# Side-chain swaps in an antibody against a Knr4/Smi1-like protein

The target, a Knr4/Smi1-like domain-containing protein: MWKDYFQGISKDCIFSTPATKDEIDKVESLLNVSLPQEFKEIIFETNGVKESGLGLIWPLERIINENKHYRDGVLEEYYMPFGNLVFFADSGIGDLFAFPVAQDGVCRDDVFVWNHINDSRMWVAPSVTTYAEWWLNGNLEI

The starting antibody Fv, heavy and light variable domains: VH: EVQLVESGGGLIQPGGSLRLSCAASGLIIIISAMSWVRQAPGKGLEWVSVLDIVGRTNYAGSVKGRFTISRDNSKNTLYLQMNSLRAEDTAVYYCARIEGLNGGLVWGQGTTVTVSS VL: DIQMTQSPSSLSASVGDRVTITCRASQSRSYLLNWYQQKPGKAPKLLIYAADKLESGVPSRFSGSGSGTDFTLTISSLQPEDFATYYCQQSNGDGTATFGPGTKVDIK

Predicted complex (target, then binder):
């Protein structure tokens, strides 16, 4: 189902093997968050989605590694803390897409973009699937 | 105001090595996605390499394995290490900062590399 | 990956002329399409970003338009300082960039 949805947006989408429940639970435990349900449904069909070299949706291992990196304190001199975001995709040029993390660690369904030059955190889409559609069709407002 | 000043170009024999530098002011290298772009004499622009703020790199196929992009945050400087140089590497090399989601570039003035016997 | 063409490859024009340069990209990502001006011996200078947005300090005689895969740079009234080569550029999804082959604008 979700693979067909992404193929409908772009024939250049590349998929991976499905993630397991244990792998998703590991990410949620390590980052102390609850990931959006629609995102988890996608990951159960494909652990990440690439399009023309773009990490449209990162595989879980990359999500862990990238979020650990941004949260490790090295960038604190330049940016506000990243604990309120879970990064899940990149733009290919430094800016990252994220789910906002609400009180008690629950991710919201909507998508923000983090601007690496000025540290802005801006709403761009109401869901991960709308983000993917708008980003690949050139309709994402930023 | 952003300024990017490239240096380290010169004449080198094939098979040689050269390191280009790009000194930055008006921006902070550690939080900038940076790129190298080159232009052979009388030719168009060719992307060479990119370095993002977390140290991830990518390279044009023609230079992969021979060129290395890096930075020194304490000197606010970007580098391009060029090894096993070939005649086709002869070009003006530009340092550039990548502007956000647009992917637009803010360019330095360039430094000339000539690979010739 | 993204393939870029430009038309024409060169043109001759007089001061005061309206000049139109086109760029065709293989993929439709208009907010990633940029235009640069390059004068001989100088670095390229960003003119237009996101297909139609004017970079700060660029004269209003420059404009960009287009959607889908076809984009246009227009100079409404050519000035002596506008004789240059113009490039379109699109970012690829992996952090790389692709440039068009360039359009040289010469004095007639």
């Amino acid at each position: 189902m979700w693979k067909d949805y992404f193929q409908g947006i772009s024939k250049d989408c590349i998929f991976s093997t499905p993630a397991t429940k244990d792998e998703i639970d590991k990410v949620e435990s390590l980052l102390n968050v609850s990931l959006p349900q629609e995102f988890k449904e996608i990951i159960f069909e494909t652990n990440g989605v690439k399009e023309s070299g773009l990490g449209l949706i990162w595989p879980l291992e990359r999500i862990i590694n990238e979020n650990k990196h941004y949260r490790d304190g090295v960038l604190e001199e330049y940016y506000m803390p990243f604990g309120n975001l879970v990064f899940f995709a990149d733009s290919g040029i430094g800016d990252l897409f994220a789910f906002p993390v609400a009180q008690d660690g629950v991710c919201r369904d909507d998508v923000f973009v983090w601007n690496h030059i000025n540290d802005s955190r801006m709403w761009v889409a109401p869901s991960v699937t709308t983000y993917a559609e708008w980003w690949l069709n050139g309709n994402l407002e930023i | 105001e952003v300024q990017l000043v490239e240096s380290g170009g010169g004449l080198i024999q094939p098979g040689g090595s050269l390191r280009l530098s790009c000194a930055a002011s008006g921006l902070i290298i550690i939080i900038s996605a940076m790129s190298w772009v080159r232009q052979a004499p009388g030719k168009g622009l060719e992307w060479v390499s990119v370095l993002d703020i977390v140290g991830r790199t990518n390279y044009a196929g023609s230079v992969k394995g021979r060129f290395t992009i890096s930075r020194d945050n304490s000197k606010n400087t970007l580098y391009l290490q060029m090894n096993s140089l070939r005649a086709e590497d002869t070009a003006v090399y530009y340092c550039a900062r990548i502007e956000g989601l647009n992917g637009g570039l803010v360019w330095g003035q360039g430094t000339t590399v000539t690979v010739s016997s | 990956d993204i393939q870029m063409t430009q038309s024409p490859s060169s043109l001759s024009a007089s001061v005061g002329d309206r000049v139109t340069i086109t760029c065709r990209a293989s993929q439709s990502r208009s907010y990633l399409l940029n235009w640069y001006q390059q004068k001989p011996g100088k670095a390229p200078k960003l003119l237009i970003y996101a297909a139609d947005k004017l970079e700060s300090g660029v004269p209003s005689r420059f404009s960009g338009s287009g959607s889908g895969t076809d984009f246009t740079l227009t100079i409404s009234s050519l000035q002596p300082e506008d004789f240059a080569t113009y490039y379109c550029q699109q970012s690829n999804g992996d952090g790389t960039a692709t440039f068009g082959p360039g359009t040289k604008v010469d004095i007639k």

The site on the target includes a helix bearing R62, E66, H69 and Y70, and loops bearing Y78 and Y79, S91 to D95, and H116 and I117. It also takes in E51, W135 and the stretch from G138 to I142. Numbering runs sequentially along each chain, without an antibody numbering scheme.

Every structure and binding effect here is a computational prediction, not a measurement. Each step is compared with the parent, the best design so far.

## Step 1

Q: Would heavy-chain G100R be considered an affinity-maturing change?

A: No, it erodes predicted affinity. This CDR-H3 glycine only grazes target I93, D95 and I117, and with arginine the complex cannot be modelled reliably. A long side chain may lack room here, even with an acidic partner nearby. The parent stays.

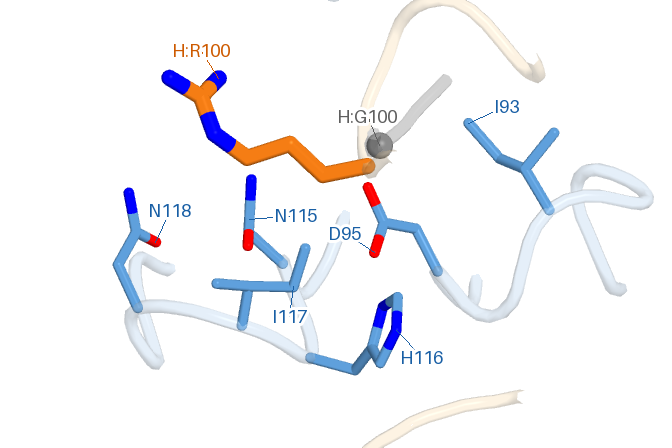
Heavy-chain G100R near target I93, D95 and I117, with the old side chain gray, the new one orange and target residues blue. Here and below, any dashes link polar atoms that lie close in one sampled model; only those that persist from model to model count as bonds in the text.

## Step 2

Q: What is the binding consequence of heavy-chain I30F?

A: Predicted binding is essentially unaltered. The CDR-H1 isoleucine rests against target Y78, and phenylalanine also reaches V74 and L75. The patch appears to accept either hydrophobic side chain without rewarding the larger one, so isoleucine remains.

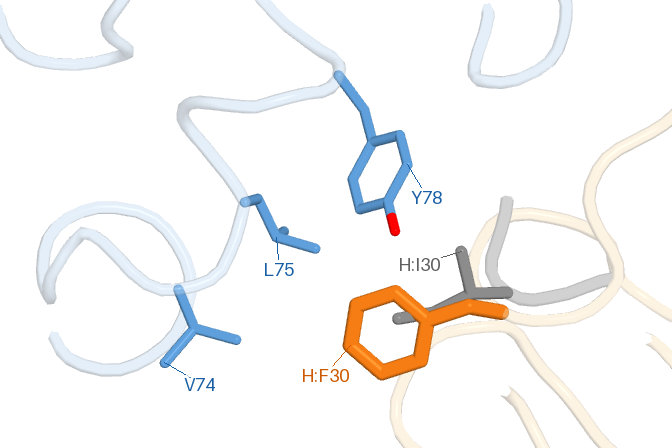
Heavy-chain I30F with target V74, L75 and Y78.

## Step 3

Q: Do heavy-chain I30K and I31P together affect how the antibody binds?

A: They seem to: predicted binding weakens. Both CDR-H1 isoleucines lie against target Y78, with I31 also meeting Y79, and the variant has no dependable binding geometry. Lysine brings charge to an aromatic patch and proline restricts the backbone; either could be responsible. Neither is kept.

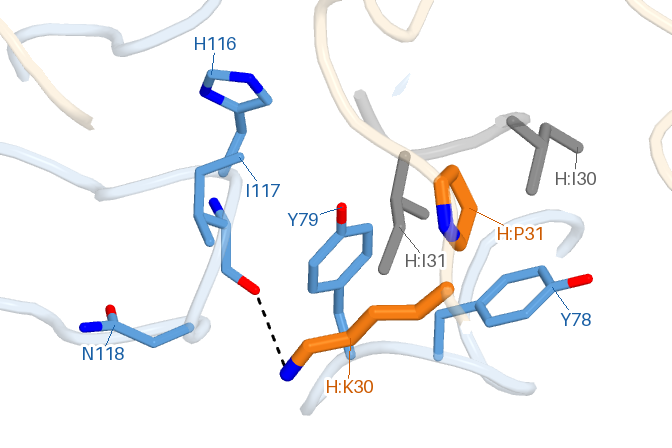
Heavy-chain I30K and I31P near target Y78 and Y79.

## Step 4

Q: Is heavy-chain I53S with light-chain G95D affinity-enhancing, affinity-reducing or affinity-neutral?

A: Affinity-reducing, by prediction. In the parent, heavy-chain I53 in CDR-H2 leans on target W114 and H116, while light-chain G95 in CDR-L3 hydrogen-bonds to target G92, backbone to backbone. The variant's placement is uncertain. Serine offers less hydrophobic surface and aspartate may disturb the backbone pairing, but their effects cannot be separated. The parent stands.

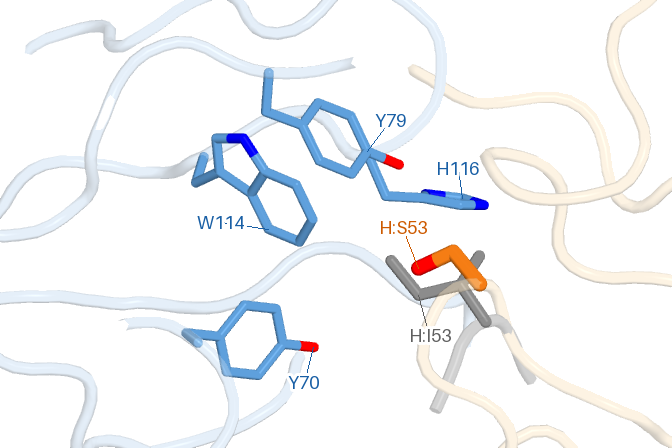
Heavy-chain I53S near target W114 and H116.

## Step 5

Q: Would heavy-chain R56H with heavy-chain G100T count as maturing affinity?

A: No, modelled affinity falls. R56 in CDR-H2 forms a salt bridge with target E66, though it sits near the like charge of target R62. Histidine, shorter and mostly neutral, would be a poor substitute in that bridge, and threonine adds bulk at position 100. No reliable complex emerges to test either explanation, and both swaps are dropped.

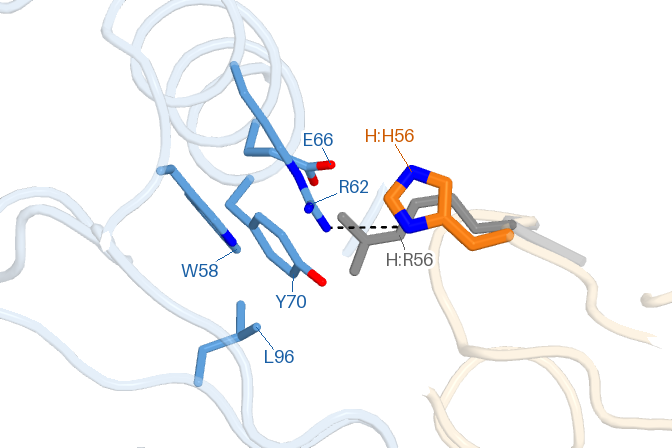
Heavy-chain R56H near target R62, E66 and Y70.

## Step 6

Q: How would you summarise the effect of light-chain S91Y on binding?

A: Greatly enhanced binding is predicted. The CDR-L3 serine has no consistent contact with the target, whereas tyrosine reaches target I93. Heavy-chain I98 already touches that isoleucine, so the ring probably helps bury it between the two chains. This variant becomes the parent.

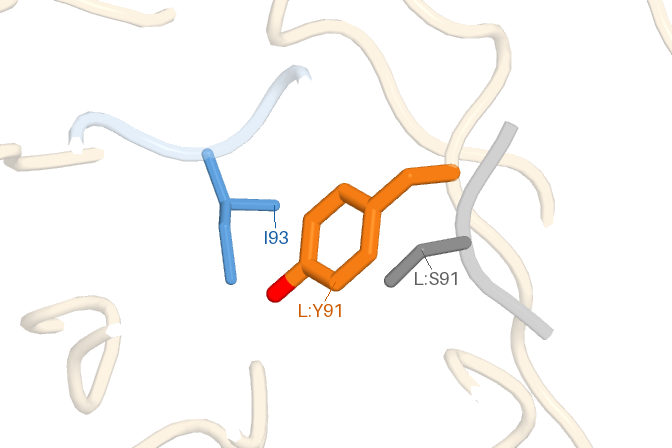
Light-chain S91Y with target I93.

## Step 7

Q: Does heavy-chain I98V with light-chain G93S change how the antibody binds?

A: It seems to: predicted binding weakens sharply. Heavy-chain I98 in CDR-H3 contacts target I93, and light-chain G93 in CDR-L3 skims target G53, L54, D90 and G92. The variant cannot be placed with confidence. Valine may fall short of I93, or serine may crowd a close approach. Neither swap goes forward.

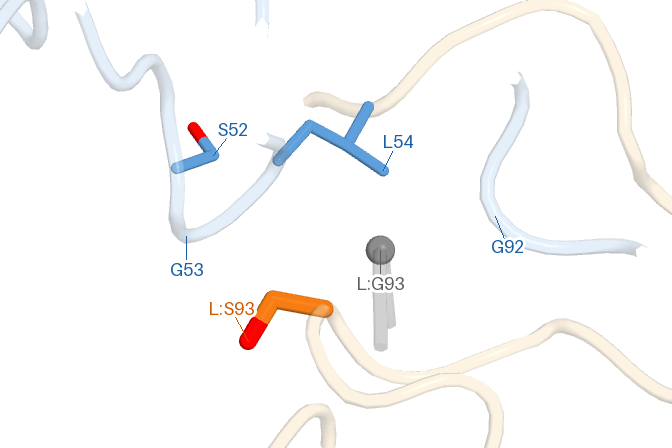
Light-chain G93S near target G53, L54 and G92.

## Step 8

Q: How would you categorise heavy-chain I28L with heavy-chain V54R?

A: Strongly affinity-enhancing, in the prediction. At CDR-H1 position 28, leucine meets target Y78 just as isoleucine does. In CDR-H2, arginine keeps valine's contact with target H69 and Y70, adding a hydrogen bond to H69 and a salt bridge with E66. Its long stem and charged tip suit a helix that is both aromatic and acidic.

Elsewhere, heavy-chain L101 gains contact with target S91, I93 and W135 but leaves V113, and heavy-chain I53 leaves target Y70. Arginine is the likelier contributor, though it is not tested alone. Both swaps enter the parent.

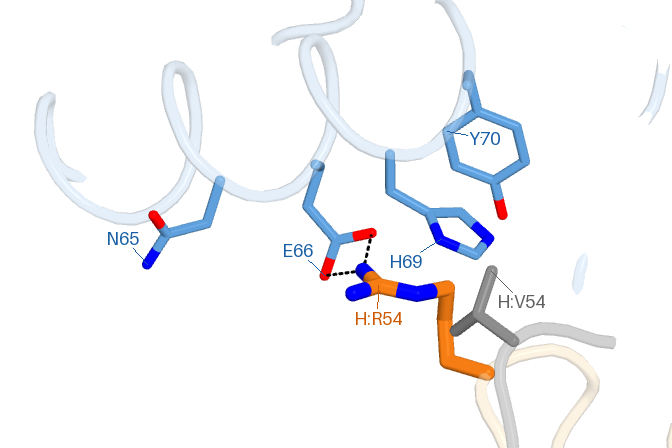
Heavy-chain V54R with target E66, H69 and Y70.

## Step 9

Q: Would heavy-chain L101G with light-chain N92E be an affinity-maturing change?

A: No, it lowers computed affinity. The CDR-H3 leucine nestles among target S91, I93, D95, W135 and I142; glycine retains only the backbone hydrogen bond to D95. In CDR-L3, asparagine brushes target S52 and glutamate finds no lasting partner. Lost hydrophobic burial is a plausible cause, and the variant trails despite a new salt bridge between light-chain K53 and target E141. The parent stays.

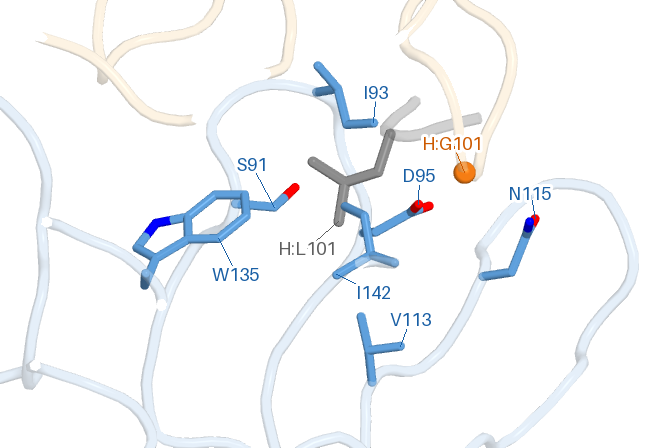
Heavy-chain L101G with target I93, D95, W135 and I142.

## Step 10

Q: What is the binding consequence of heavy-chain I31F with light-chain L32I?

A: Much reduced binding is predicted. Phenylalanine keeps the contacts with target Y78 and Y79 and adds L75. At CDR-L1 position 32, either side chain touches target W135. Light-chain R29 loses its hold on target S52, but other contacts form, so these changes do not readily explain so large a drop. Both swaps are discarded.

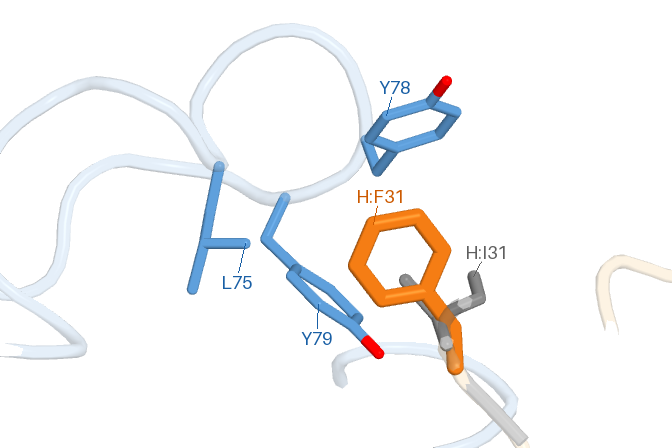
Heavy-chain I31F with target L75, Y78 and Y79.

## Step 11

Q: Does heavy-chain I30R affect how the antibody binds?

A: It seems to: modelled binding weakens greatly. Arginine still lies against target Y78, so lost contact is not the explanation. It gains no salt bridge, and since phenylalanine is tolerated here, charge beside a hydrophobic patch is a likelier problem than size. That would also fit the lysine in step 3. Isoleucine stays.

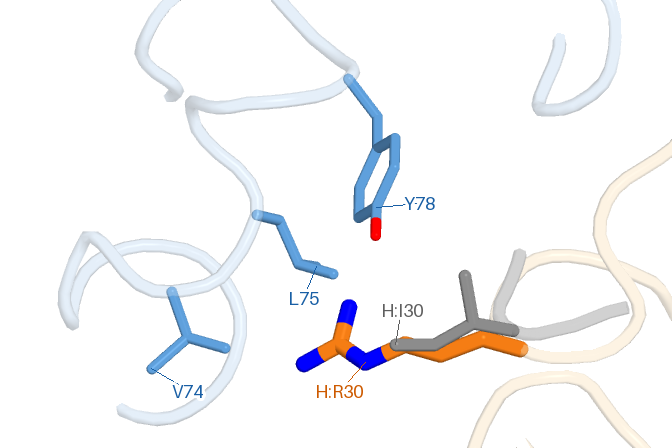
Heavy-chain I30R with target V74, L75 and Y78.

## Step 12

Q: Does heavy-chain R54A with light-chain Y91D enhance affinity, reduce it or leave it alone?

A: It is predicted to reduce it severely, and no trustworthy complex results. Alanine cannot reproduce arginine's bonds to target E66 and H69, while aspartate puts a charge where tyrosine covers target I93. This agrees with steps 6 and 8, without showing which loss costs more. The parent is retained.

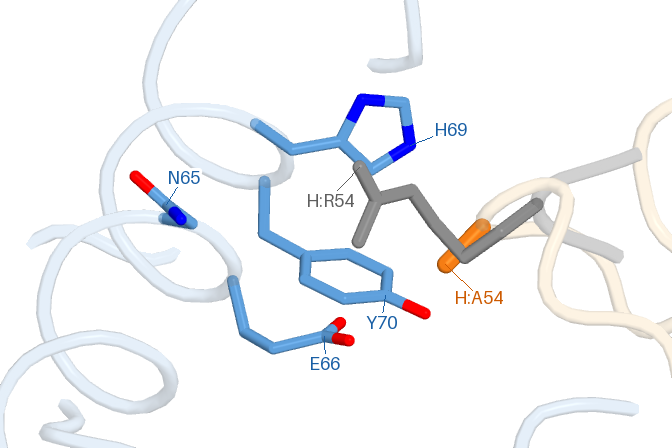
Heavy-chain R54A near target E66, H69 and Y70.

## Step 13

Q: Would heavy-chain G100S with light-chain G95E mature affinity?

A: No, predicted affinity erodes. Serine hydrogen-bonds to target D95, N115, H116 and the I117 backbone, where glycine makes only glancing contact. Glutamate keeps the backbone bond to target G92, lies along G92 to G94 and bonds to the G94 backbone. However, heavy-chain L101 loses its packing against target S91, I93 and D95. The new polar contacts may come at the expense of that fit. Both glycines remain.

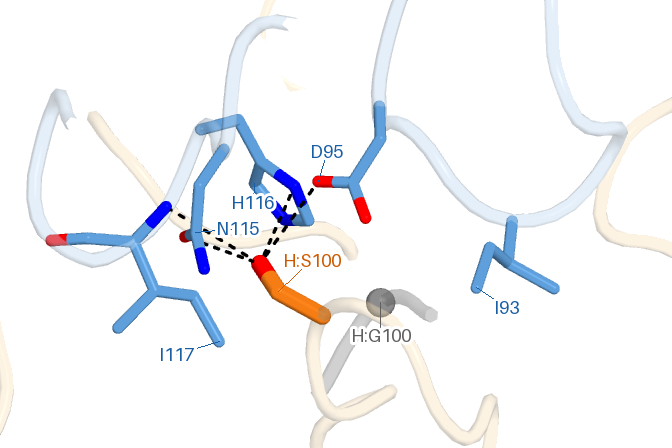
Heavy-chain G100S with target D95, N115, H116 and I117.

## Step 14

Q: How would you summarise the effect of heavy-chain A33V with light-chain S30K?

A: Enhanced binding, as computed. In CDR-H1, valine sits against target H116, which alanine hardly reaches. In CDR-L1, lysine contacts target G138 and hydrogen-bonds to its backbone, where serine has no steady partner. Neighbouring light-chain Y31 gains bonds to the backbone of target N139 and L140, although light-chain R29 loses packing with target S52. Either swap may help by closing a gap, and both join the parent.

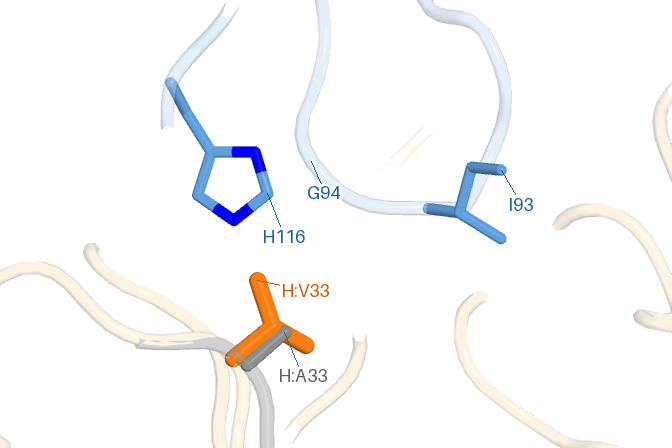
Heavy-chain A33V with target I93, G94 and H116.

## Step 15

Q: Does light-chain G95F affect how the antibody binds?

A: It seems to: predicted binding weakens. Phenylalanine preserves the backbone bond to target G92 and presses against G92 and I93. Yet light-chain K30 loses target G138, and light-chain Y31 loses target I142. A side chain here may shift the fit elsewhere, which would also be consistent with the aspartate and glutamate variants. Glycine is kept.

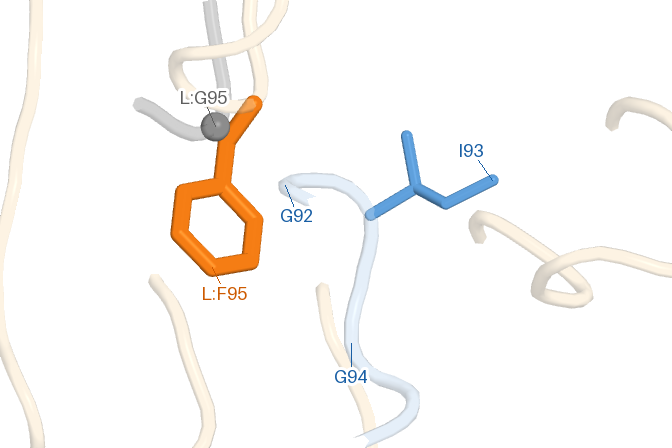
Light-chain G95F with target G92, I93 and G94.

## Step 16

Q: How would you categorise heavy-chain N102I with light-chain Y31G?

A: Affinity-reducing, according to the prediction. In CDR-H3, isoleucine makes firmer contact with target N115 than asparagine does. In CDR-L1, tyrosine spans target W135, G138, L140 and I142 and hydrogen-bonds to the backbone from G138 to L140, whereas glycine merely grazes G138. Light-chain K30 shifts from target G138 to W135 and L136, and light-chain L32 loses target I93. Removing the ring is the likelier cause, though it is not isolated. The parent stays.

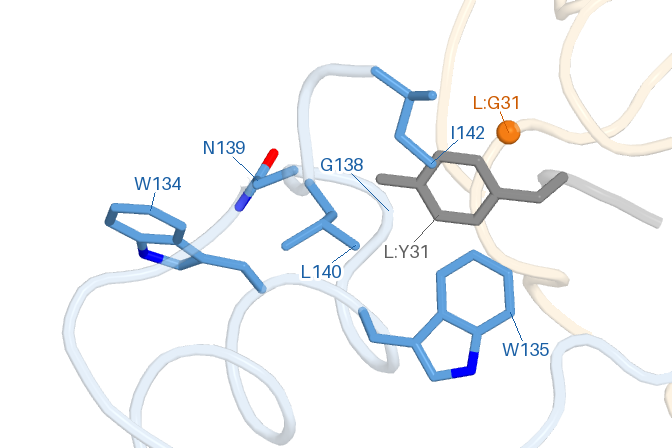
Light-chain Y31G with target W135, G138, N139, L140 and I142.

## The resulting design

The best design overall comes from step 14: VH: EVQLVESGGGLIQPGGSLRLSCAASGLLIIISVMSWVRQAPGKGLEWVSVLDIRGRTNYAGSVKGRFTISRDNSKNTLYLQMNSLRAEDTAVYYCARIEGLNGGLVWGQGTTVTVSS VL: DIQMTQSPSSLSASVGDRVTITCRASQSRKYLLNWYQQKPGKAPKLLIYAADKLESGVPSRFSGSGSGTDFTLTISSLQPEDFATYYCQQYNGDGTATFGPGTKVDIK

It carries heavy-chain I28L, A33V and V54R, and light-chain S30K and S91Y. It is predicted to bind far better than the starting antibody, with a confidently modelled interface.

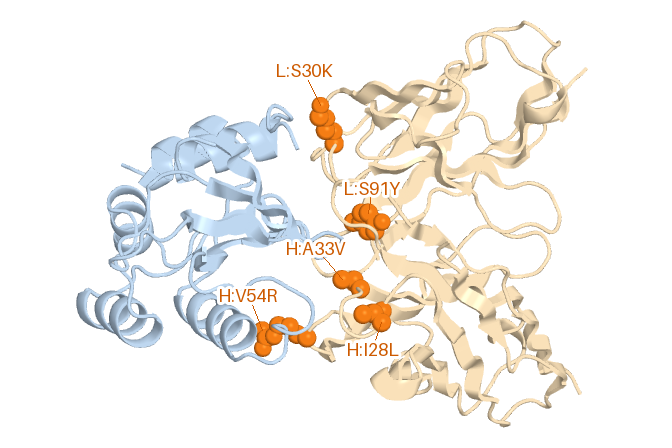
The whole final complex, with the target pale blue, the antibody pale orange and side chains that differ from the start as orange spheres.

## What this target wants from a binder

The predictions favor hydrophobic cover for target I93, supplied by light-chain Y91 and L32 and heavy-chain I98 and L101. Light-chain Y91 has the clearest support, because it was introduced alone. Target Y78 and Y79 suit aliphatic side chains at heavy-chain 28, 30 and 31, with phenylalanine tolerated at 30. Heavy-chain V33 and I53 give similar cover to target H116.

Positive side chains are favored where they have partners: heavy-chain R54 and R56 at target E66, light-chain R29 at target E51, and light-chain K30 at the target G138 backbone. Beside them, light-chain Y31 offers both a ring for target W135 and I142 and hydrogen bonds to the adjoining loop.

The predictions argue against positive charge at heavy-chain 30 and against replacing the glycines at heavy-chain 100 and light-chain 95. On evidence from paired swaps only, they also discourage trimming heavy-chain I53, R54, I98 or L101, or light-chain Y31 or Y91, and combining heavy-chain I31F with light-chain L32I. Added contacts are not enough to raise predicted affinity, especially when existing ones are lost in exchange.